Tuning a nanobody against a helical Hymenobacter protein

A leucine lying right beside an arginine gives this site its character: a helical surface where nonpolar patches alternate with charges. The target is a Hymenobacter protein annotated as a viral A-type inclusion protein, possibly just one domain of it, and the binder is a nanobody.

Target sequence: MLLACQSTPEQSPTGGPAPENTRAAVLQHHDALMARLNGLVQEQLRSKGQLKTLARDTAPEALRRPEARRLRRLLGGLRAAEEAMMTWMHQYQEPDTARLTAHQYEDFWATEAEELRALDRLMSQALDSARTVR

Starting nanobody: QVQLVESGGGLVQPGGSLRLSCAASGRTFRLYIINWVRQPPGKGLEWVSGIGPGGSFTTYADSVEGRFTIIRDNDKKMVYLQMTSLKTEDTAVYYCAKGAFFGNIESLDYEGQGTQVTVSS

Here is the predicted structure of the unmutated complex.
Amino acid sequence: MLLACQSTPEQSPTGGPAPENTRAAVLQHHDALMARLNGLVQEQLRSKGQLKTLARDTAPEALRRPEARRLRRLLGGLRAAEEAMMTWMHQYQEPDTARLTAHQYEDFWATEAEELRALDRLMSQALDSARTVR
Amino acid sequence: QVQLVESGGGLVQPGGSLRLSCAASGRTFRLYIINWVRQPPGKGLEWVSGIGPGGSFTTYADSVEGRFTIIRDNDKKMVYLQMTSLKTEDTAVYYCAKGAFFGNIESLDYEGQGTQVTVSS
């Protein structure tokens, strides 16, 4: 859970750090990923329901086994994305600006930006896999 | 950026055991799904096993389930593949690969040289 409010305006890229690596951009990116978290949960529920339906199906196991495997792998990817997002949120701490040089402050937010890009990739691939033709 | 380096391969007899290691570098290792894939002699890549970022979700190819165990240690930036009851069919170059999905070889990102496992009498 992020406690920080976005109180500063969007930052100009001129003369400063890359626009995507600022505090404002990182927190905005995090909020965008949090808005997609419900989609991860809904796809997990859908995949669990499909596994239950498949388990009750009277078709031979040879026909059901490949789909069950696909659904379990999909569910694993969705859970991995949710777990990674929750881990980032639980570990986040606002940097103490009184103790950092300007370079250290920029490096902190650049690091967080890189982590959120990795989370974005993980979440997007999991959700994209859930949208395969059914 | 995460880089992965494999080690621990060797020559073993059928029924033997080996533990492969995958050493990672980079800040985001803990956020990736890690897979083991292998390339048997003269054949294409085949997926072996995968482990989620937290380490609690694991999955295996049917051909290795019950014989192989995948483990990760995020503090040491390591993934291991514990192989037991090895068969001649397990002979391959083994690679670890990063990605956001299990079991889809075409979407996996790997850069290492791999580690050779040879199972022979």
């Amino acid at each position: 859970m992020l406690l920080a409010c976005q109180s500063t305006p969007e930052q100009s890229p001129t003369g400063g750090p890359a626009p995507e690596n600022t505090r404002a951009a990182v927190l905005q990116h995090h909020d965008a990923l949090m808005a997609r978290l419900n989609g991860l949960v809904q796809e997990q529920l859908r995949s669990k329901g499909q596994l239950k339906t498949l388990a009750r199906d009277t078709a031979p196991e040879a026909l059901r086994r490949p789909e069950a495997r696909r659904l379990r792998r999909l569910l694993g990817g969705l859970r991995a994305a949710e777990e990674a997002m929750m881990t980032w949120m639980h570990q986040y701490q606002e940097p103490d600006t009184a103790r950092l040089t300007a370079h250290q402050y920029e490096d902190f937010w650049a690091t967080e930006a890189e982590e959120l890009r990795a989370l974005d990739r993980l979440m997007s691939q999991a959700l994209d896999s859930a949208r395969t033709v059914r | 950026q995460v880089q992965l380096v494999e080690s621990g391969g060797g020559l073993v007899q059928p029924g033997g055991s080996l533990r492969l290691s995958c050493a990672a570098s980079g800040r985001t290792f803990r956020l990736y799904i890690i897979n083991w894939v292998r390339q048997p002699p003269g054949k294409g890549l085949e997926w072996v096993s995968g482990i989620g970022p937290g380490g609690s979700f694991t999955t295996y190819a049917d051909s290795v389930e019950g014989r192989f165990t995948i483990i990760r240690d995020n503090d040491k930036k390591m993934v291991y593949l514990q192989m037991t009851s090895l068969k001649t069919e397990d002979t391959a170059v083994y690679y670890c690969a990063k990605g956001a999905f299990f079991g889809n070889i075409e979407s996996l990102d790997y850069e290492g040289q791999g580690t050779q496992v040879t199972v022979s009498s």

All structures and outcomes here come from computation, with nothing measured at the bench. Numbering runs sequentially along each chain and follows no antibody scheme. Every substitution is in the nanobody, whose binding loops are CDR1, CDR2 and CDR3. Each candidate is built from the running best and compared with it.

1. Problem: What does aspartate in place of Pro53, in CDR2, do to the starting design? Solution: Predicted affinity falls, so proline stays. Its ring rests against the target's Ala80, whereas the variant cannot be placed reliably on the target. A likely reason is that a charged group gives up water and gets little back from a methyl side chain.

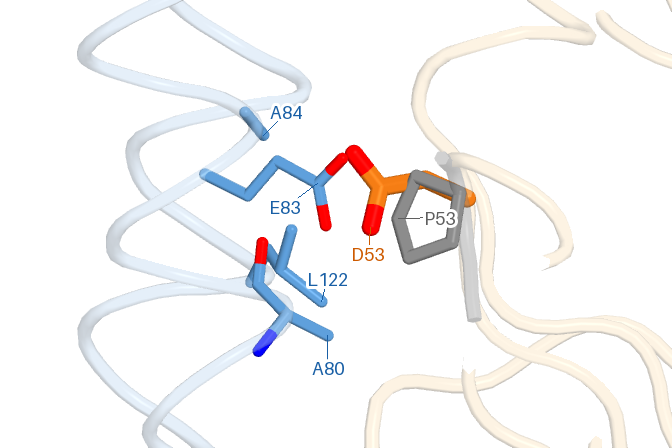
Aspartate (orange) in place of Pro53 (gray), with target residues Ala80, Glu83, Ala84 and Leu122 in blue. These views use one predicted model apiece and draw its polar contacts as dashes; the description keeps to bonds found in a majority of the models.

2. Problem: How does threonine in place of Leu31, in CDR1, fare? Solution: It underperforms in silico and is set aside. Leucine nestles against the target's Glu115, Ala118 and Leu119, while the threonine version yields no dependable complex. The shorter, more polar side chain probably covers this largely nonpolar patch less well.

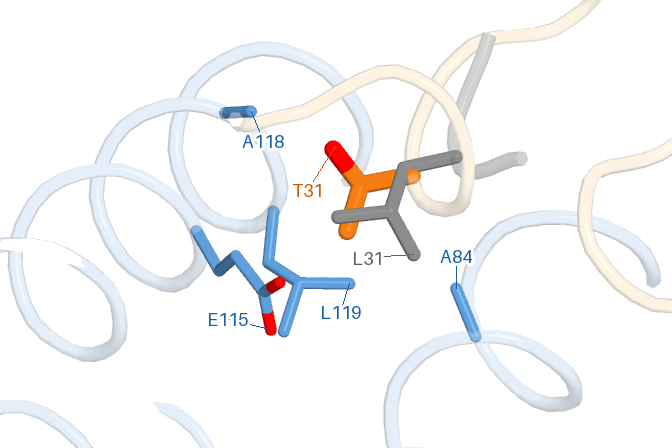
Threonine in place of Leu31, near the target's Ala84, Glu115, Ala118 and Leu119.

3. Problem: What follows from glutamine in place of Ala100, in CDR3? Solution: The candidate is a poorer predicted binder, and alanine remains. Its methyl group fits against the target's Arg121, Leu122 and Gln125. With glutamine the docking becomes uncertain, which suggests that a longer side chain is hard to accommodate so close to the helix.

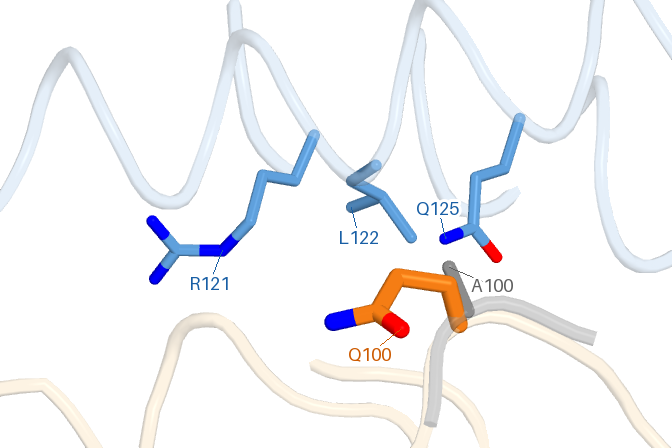
Glutamine in place of Ala100, beside the target's Arg121, Leu122 and Gln125.

4. Problem: What is the effect of valine in place of Ile105, farther along CDR3? Solution: Predicted affinity is about the same, and the running best keeps isoleucine. Neither side chain makes lasting contact with the target, so trimming one carbon plausibly leaves the interface undisturbed.

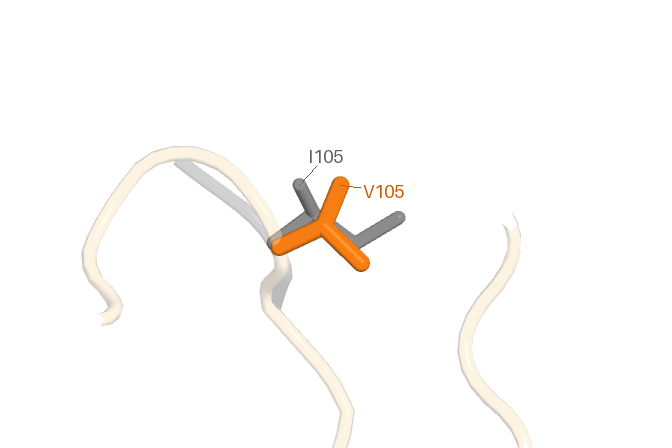
Valine in place of Ile105, with no target residue near enough to draw.

5. Problem: How does the design respond to aspartate in place of Phe101, in CDR3? Solution: Predicted affinity rises sharply, making this the running best. Phenylalanine leans on the target's Ser129, whereas aspartate lies against the target's Gln125 and hydrogen-bonds to it. Both partners are polar, so a carboxylate probably suits them better than an aromatic ring. Contacts also shift elsewhere: for example, the binder's Phe57 gains the target's Arg73, while the binder's Ala100 loses the target's Leu122.

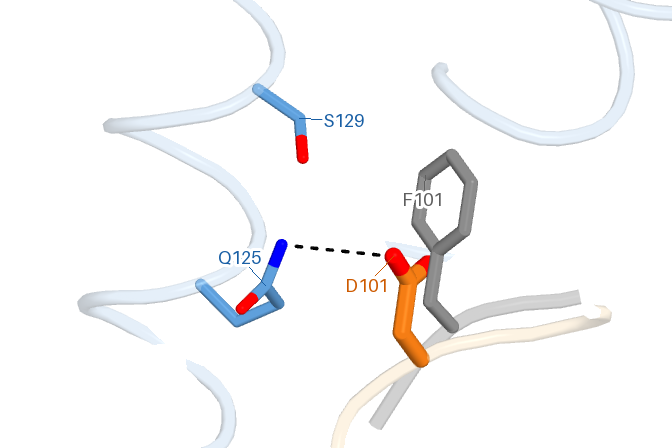
Aspartate in place of Phe101, with the target's Gln125 and Ser129.

6. Problem: What happens with tyrosine in place of Ala100 and glutamine in place of Phe102, both in CDR3? Solution: The pair underperforms in silico and is dropped. Where alanine touches the target's Arg121, tyrosine hydrogen-bonds to it and spreads over the target's Ala118, Leu122 and Gln125. Phenylalanine only grazes the target's Arg73, Gly76 and Gly77, and glutamine makes a backbone hydrogen bond with that arginine. However, the binder's Arg27 loses its salt bridges to the target's Glu112 and Glu115. Added local contact need not improve a design, and neither substitution can be blamed alone.

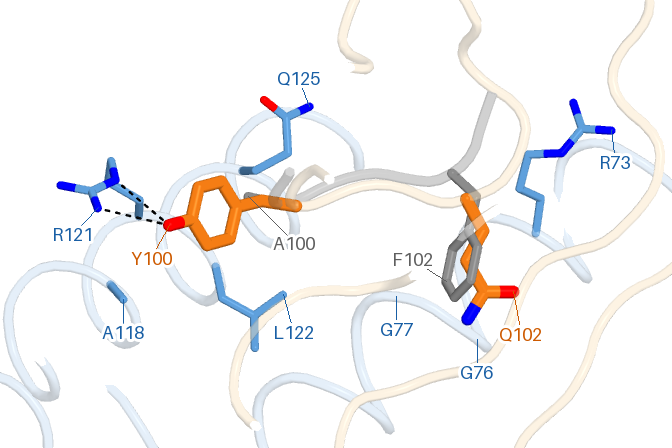
Tyrosine in place of Ala100 and glutamine in place of Phe102, with target residues including Arg73, Arg121 and Gln125.

7. Problem: What comes of tryptophan in place of Tyr32, in CDR1? Solution: The candidate is about as likely to bind, by the model, so tyrosine stays. The ring's contact moves from the target's Ala118 to its Arg121. The binder's Leu31 picks up that alanine, and its Arg27 trades salt bridges for contact with the target's Thr111. Gains and losses appear to cancel.

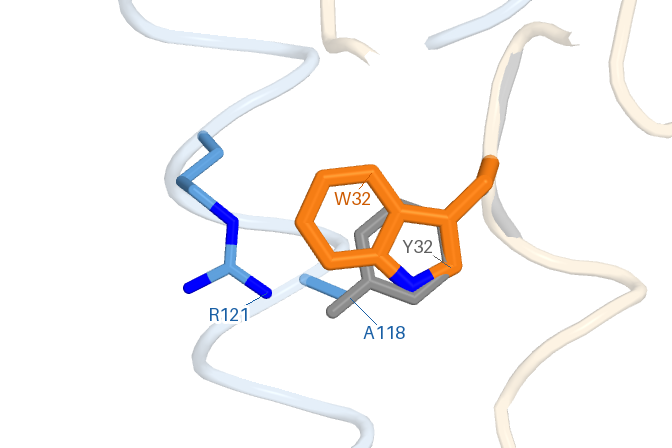
Tryptophan in place of Tyr32, near the target's Ala118 and Arg121.

8. Problem: How does phenylalanine in place of Pro53 compare? Solution: It is a far poorer predicted binder and is discarded. Proline sits on the target's Ala80, but no trustworthy arrangement emerges with phenylalanine. Being nonpolar is evidently not enough here, and the compact size or backbone restraint of proline may be what matters.

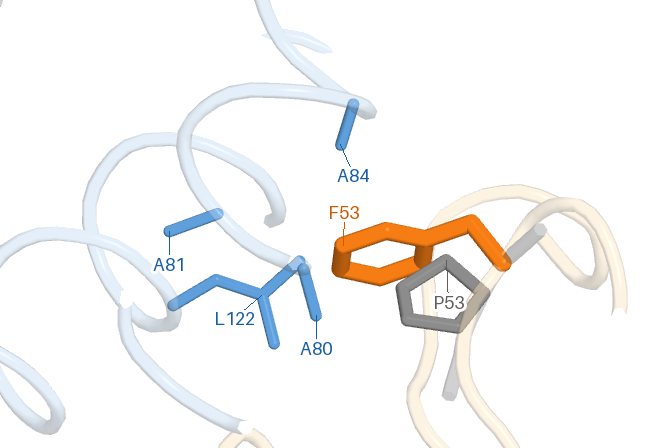
Phenylalanine in place of Pro53, facing the target's Ala80, Ala81, Ala84 and Leu122.

9. Problem: What does arginine in place of Leu31 do? Solution: Predicted affinity falls steeply, and leucine is retained. In the running best it touches the target's Ala84, Glu115 and Leu119, while the variant has no reliable placement. Arginine could in principle pair with that glutamate, but this result and the threonine one both suggest that the spot needs a nonpolar side chain of about leucine's size.

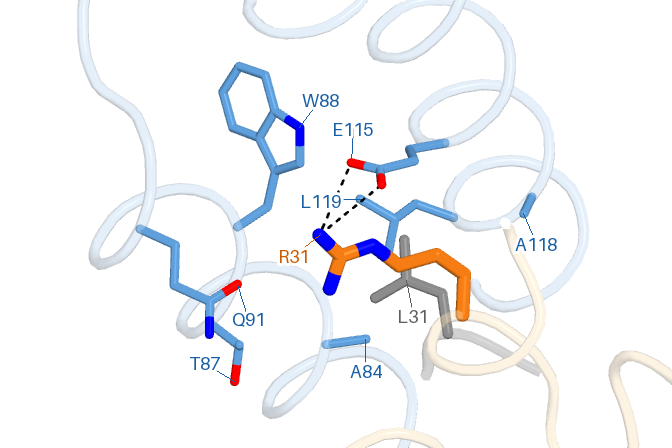
Arginine in place of Leu31, among target residues including Ala84, Trp88, Glu115 and Leu119.

10. Problem: What about glutamine in place of Phe102 on its own? Solution: The design is much less likely to bind, by the model, so phenylalanine stays. The ring merely brushes the target's Arg73, Gly76 and Gly77, yet without it the complex is poorly defined. Such light contacts do not explain so large a loss. The same substitution costs less alongside tyrosine in candidate 6, so its effect seems to depend on its neighbors.

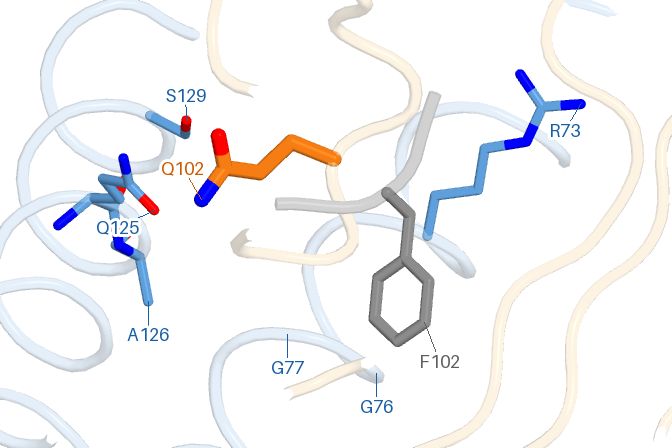
Glutamine in place of Phe102, with target residues including Arg73, Gly76 and Gly77.

11. Problem: How does aspartate in place of Gly52, in CDR2, turn out? Solution: It outperforms the running best in silico and is carried forward. Glycine has no stable contact, and aspartate lands near the target's Glu83, a like charge that should repel it. The local contacts therefore do not explain the gain. The effect may be indirect: the binder's Leu31 gains the target's Ala118, and its Arg27 exchanges salt bridges for a hydrogen bond to the target's Thr111.

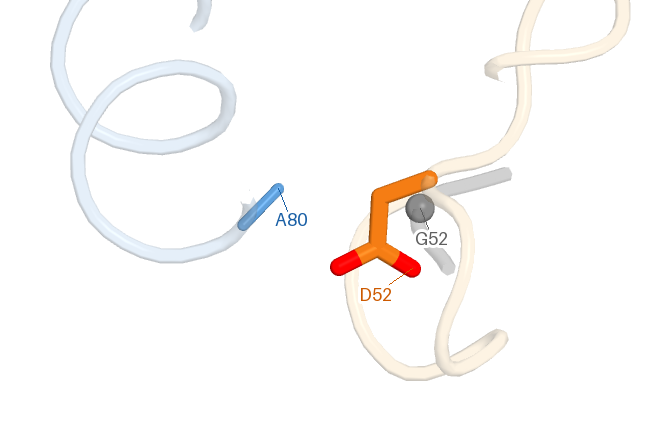
Aspartate in place of Gly52, with the target's Ala80.

12. Problem: What results from asparagine in place of Pro53? Solution: Predicted affinity falls, and proline is kept. Asparagine preserves the contact with the target's Ala80 and even hydrogen-bonds to its backbone, though the binder's Arg27 loses its hydrogen bond to the target's Thr111. With charged, aromatic and neutral polar replacements all behind, proline's influence on loop shape is a reasonable common explanation.

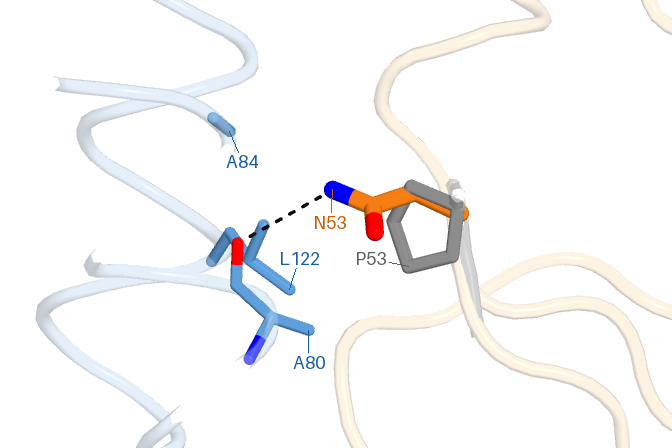
Asparagine in place of Pro53, beside the target's Ala80, Ala84 and Leu122.

13. Problem: What do tyrosine in place of Ser56, in CDR2, and histidine in place of Ala100 do together? Solution: They give a poorer predicted binder, and neither is adopted. Serine and tyrosine alike hardly reach the target's Glu83. Histidine keeps alanine's contacts with the target's Arg121 and Gln125 and adds its Leu122, but the binder's Asp101 loses its hydrogen bond to that glutamine. Bulk at position 100 may unsettle the next residue, although the pairing leaves the cause open.

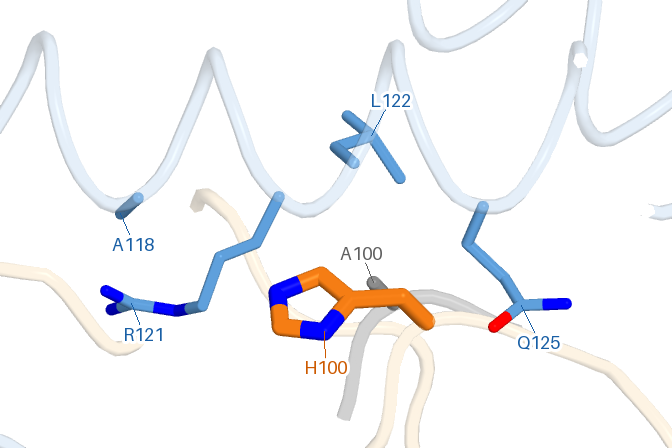
Histidine in place of Ala100, with the target's Ala118, Arg121, Leu122 and Gln125.

14. Problem: How do histidine in place of Arg30 and tryptophan in place of Tyr32, both in CDR1, fare? Solution: The candidate is more likely to bind, by the model, and becomes the running best. Arginine's salt bridge to the target's Glu115 gives way to a glancing contact from histidine. Tyrosine has no steady partner at this stage, and tryptophan just skims the target's Arg121. These contacts do not account for the gain. Tryptophan alone is neutral in an earlier background, which is not enough to credit histidine.

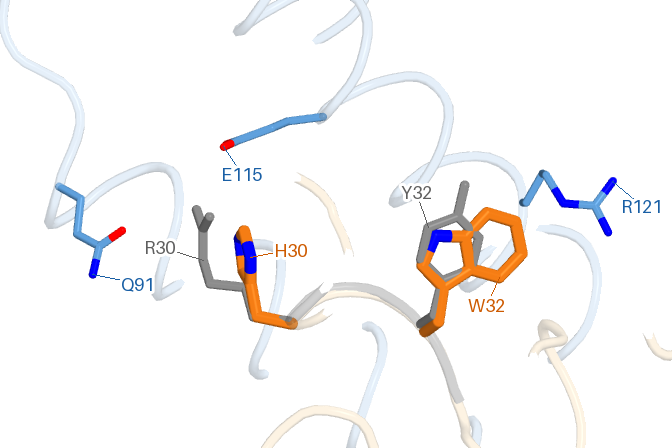
Histidine in place of Arg30 and tryptophan in place of Tyr32, near the target's Gln91, Glu115 and Arg121.

15. Problem: What is the outcome of tyrosine in place of Phe57, in CDR2, with arginine in place of Phe102? Solution: The pair underperforms heavily in silico and is rejected. Both phenylalanines lie against the target's Arg73 and Gly76, with Phe57 also reaching the target's Arg72. The variant finds no convincing fit. A positive charge beside target arginines, or an added hydroxyl in a snug spot, could each be responsible.

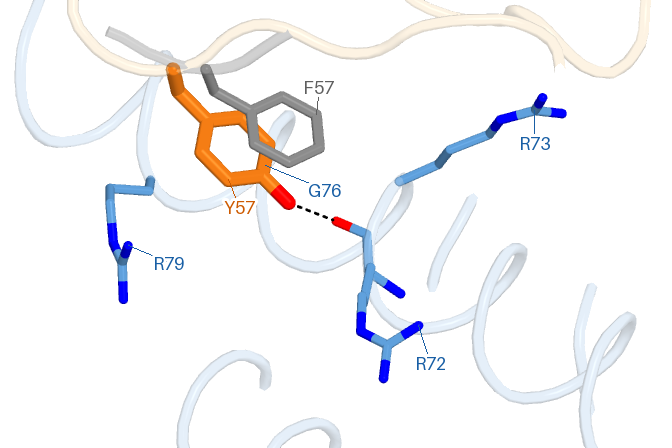
Tyrosine in place of Phe57, with the target's Arg72, Arg73, Gly76 and Arg79.

16. Problem: What does leucine in place of Phe57 bring? Solution: Predicted affinity falls a long way, so the ring stays. Phenylalanine covers the target's Arg72, Arg73 and Gly76, whereas the leucine variant cannot be positioned with confidence. Glycine leaves a shallow hollow on a helix, and a flat ring probably fills it between the arginine side chains better than branched leucine can.

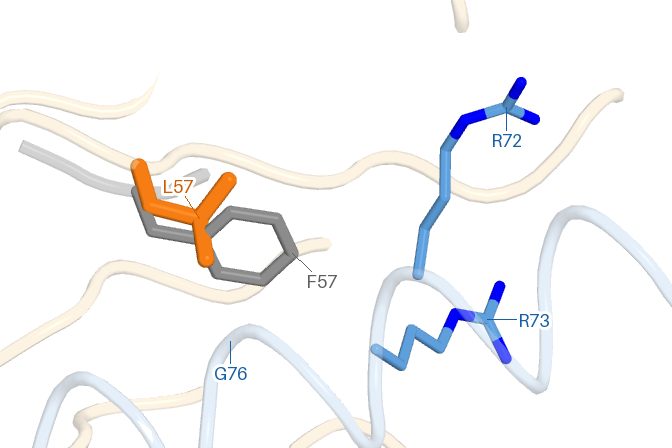
Leucine in place of Phe57, by the target's Arg72, Arg73 and Gly76.

17. Problem: What happens with glutamate in place of Asp52 and lysine in place of Ala100? Solution: The result is a much poorer predicted binder, and both are left behind. Aspartate sits near the target's Glu83, and alanine against its Arg121 and Gln125, but the variant's contacts are too uncertain to read. Each substitution may push a longer side chain toward a like charge, though their effects cannot be separated.

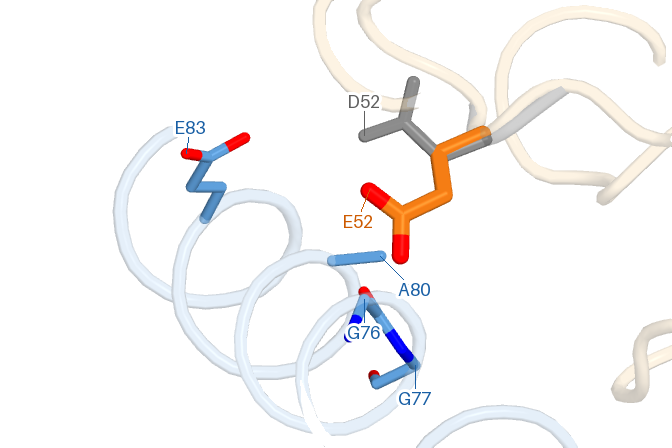
Glutamate in place of Asp52, overlaid on the earlier design's pose, with the target's Gly76, Gly77, Ala80 and Glu83.

18. Problem: How does asparagine in place of Thr28, in CDR1, perform? Solution: It underperforms in silico, and threonine remains. Threonine touches the target's Glu114, Glu115 and Ala118, of which asparagine keeps only Glu115. The binder's Asp101 also loses a hydrogen bond to the target's Ser129. Threonine's branched shape and methyl group probably fit this turn of helix more closely.

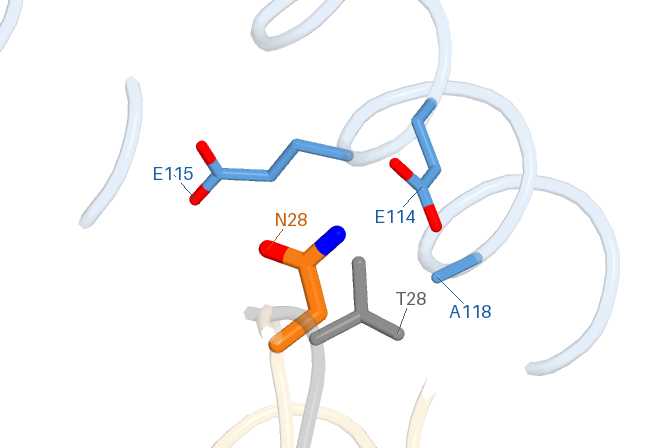
Asparagine in place of Thr28, with the target's Glu114, Glu115 and Ala118.

The best design overall is candidate 14, a far better predicted binder than the start, with a confidently modelled interface. It carries histidine in place of Arg30, tryptophan in place of Tyr32, aspartate in place of Gly52 and aspartate in place of Phe101.

Final nanobody: QVQLVESGGGLVQPGGSLRLSCAASGRTFHLWIINWVRQPPGKGLEWVSGIDPGGSFTTYADSVEGRFTIIRDNDKKMVYLQMTSLKTEDTAVYYCAKGADFGNIESLDYEGQGTQVTVSS

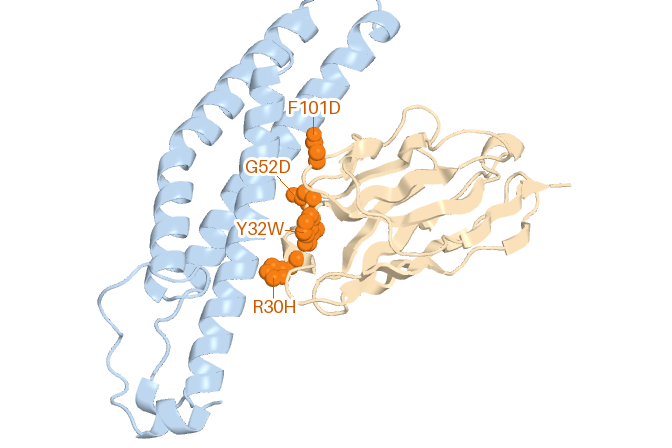
The whole final complex, with the target in pale blue, the binder in pale orange and the side chains that differ from the start as orange spheres.

Against this target, the predictions favor closely fitted nonpolar side chains supported by polar contacts. On the binder, that means leucine at 31 for the patch around the target's Leu119, proline at 53 over its Ala80, and phenylalanines at 57 and 102 by its Arg73 and Gly76. They also favor threonine at 28, a small alanine at 100, and aspartate at 101 to hydrogen-bond with the target's Gln125 and Ser129. The binder's Asp52 and its His30 and Trp32 pair are favored for reasons the contacts leave unclear. Its Arg27, Ile33, Trp47, Thr59, Tyr60 and Asp62 also form part of the modelled interface, though no candidate tests them.

The predictions argue against replacing the binder's Pro53, putting polar or charged side chains at 31 or 102, removing the ring at 57, or enlarging position 100, even when a substitution adds contacts of its own.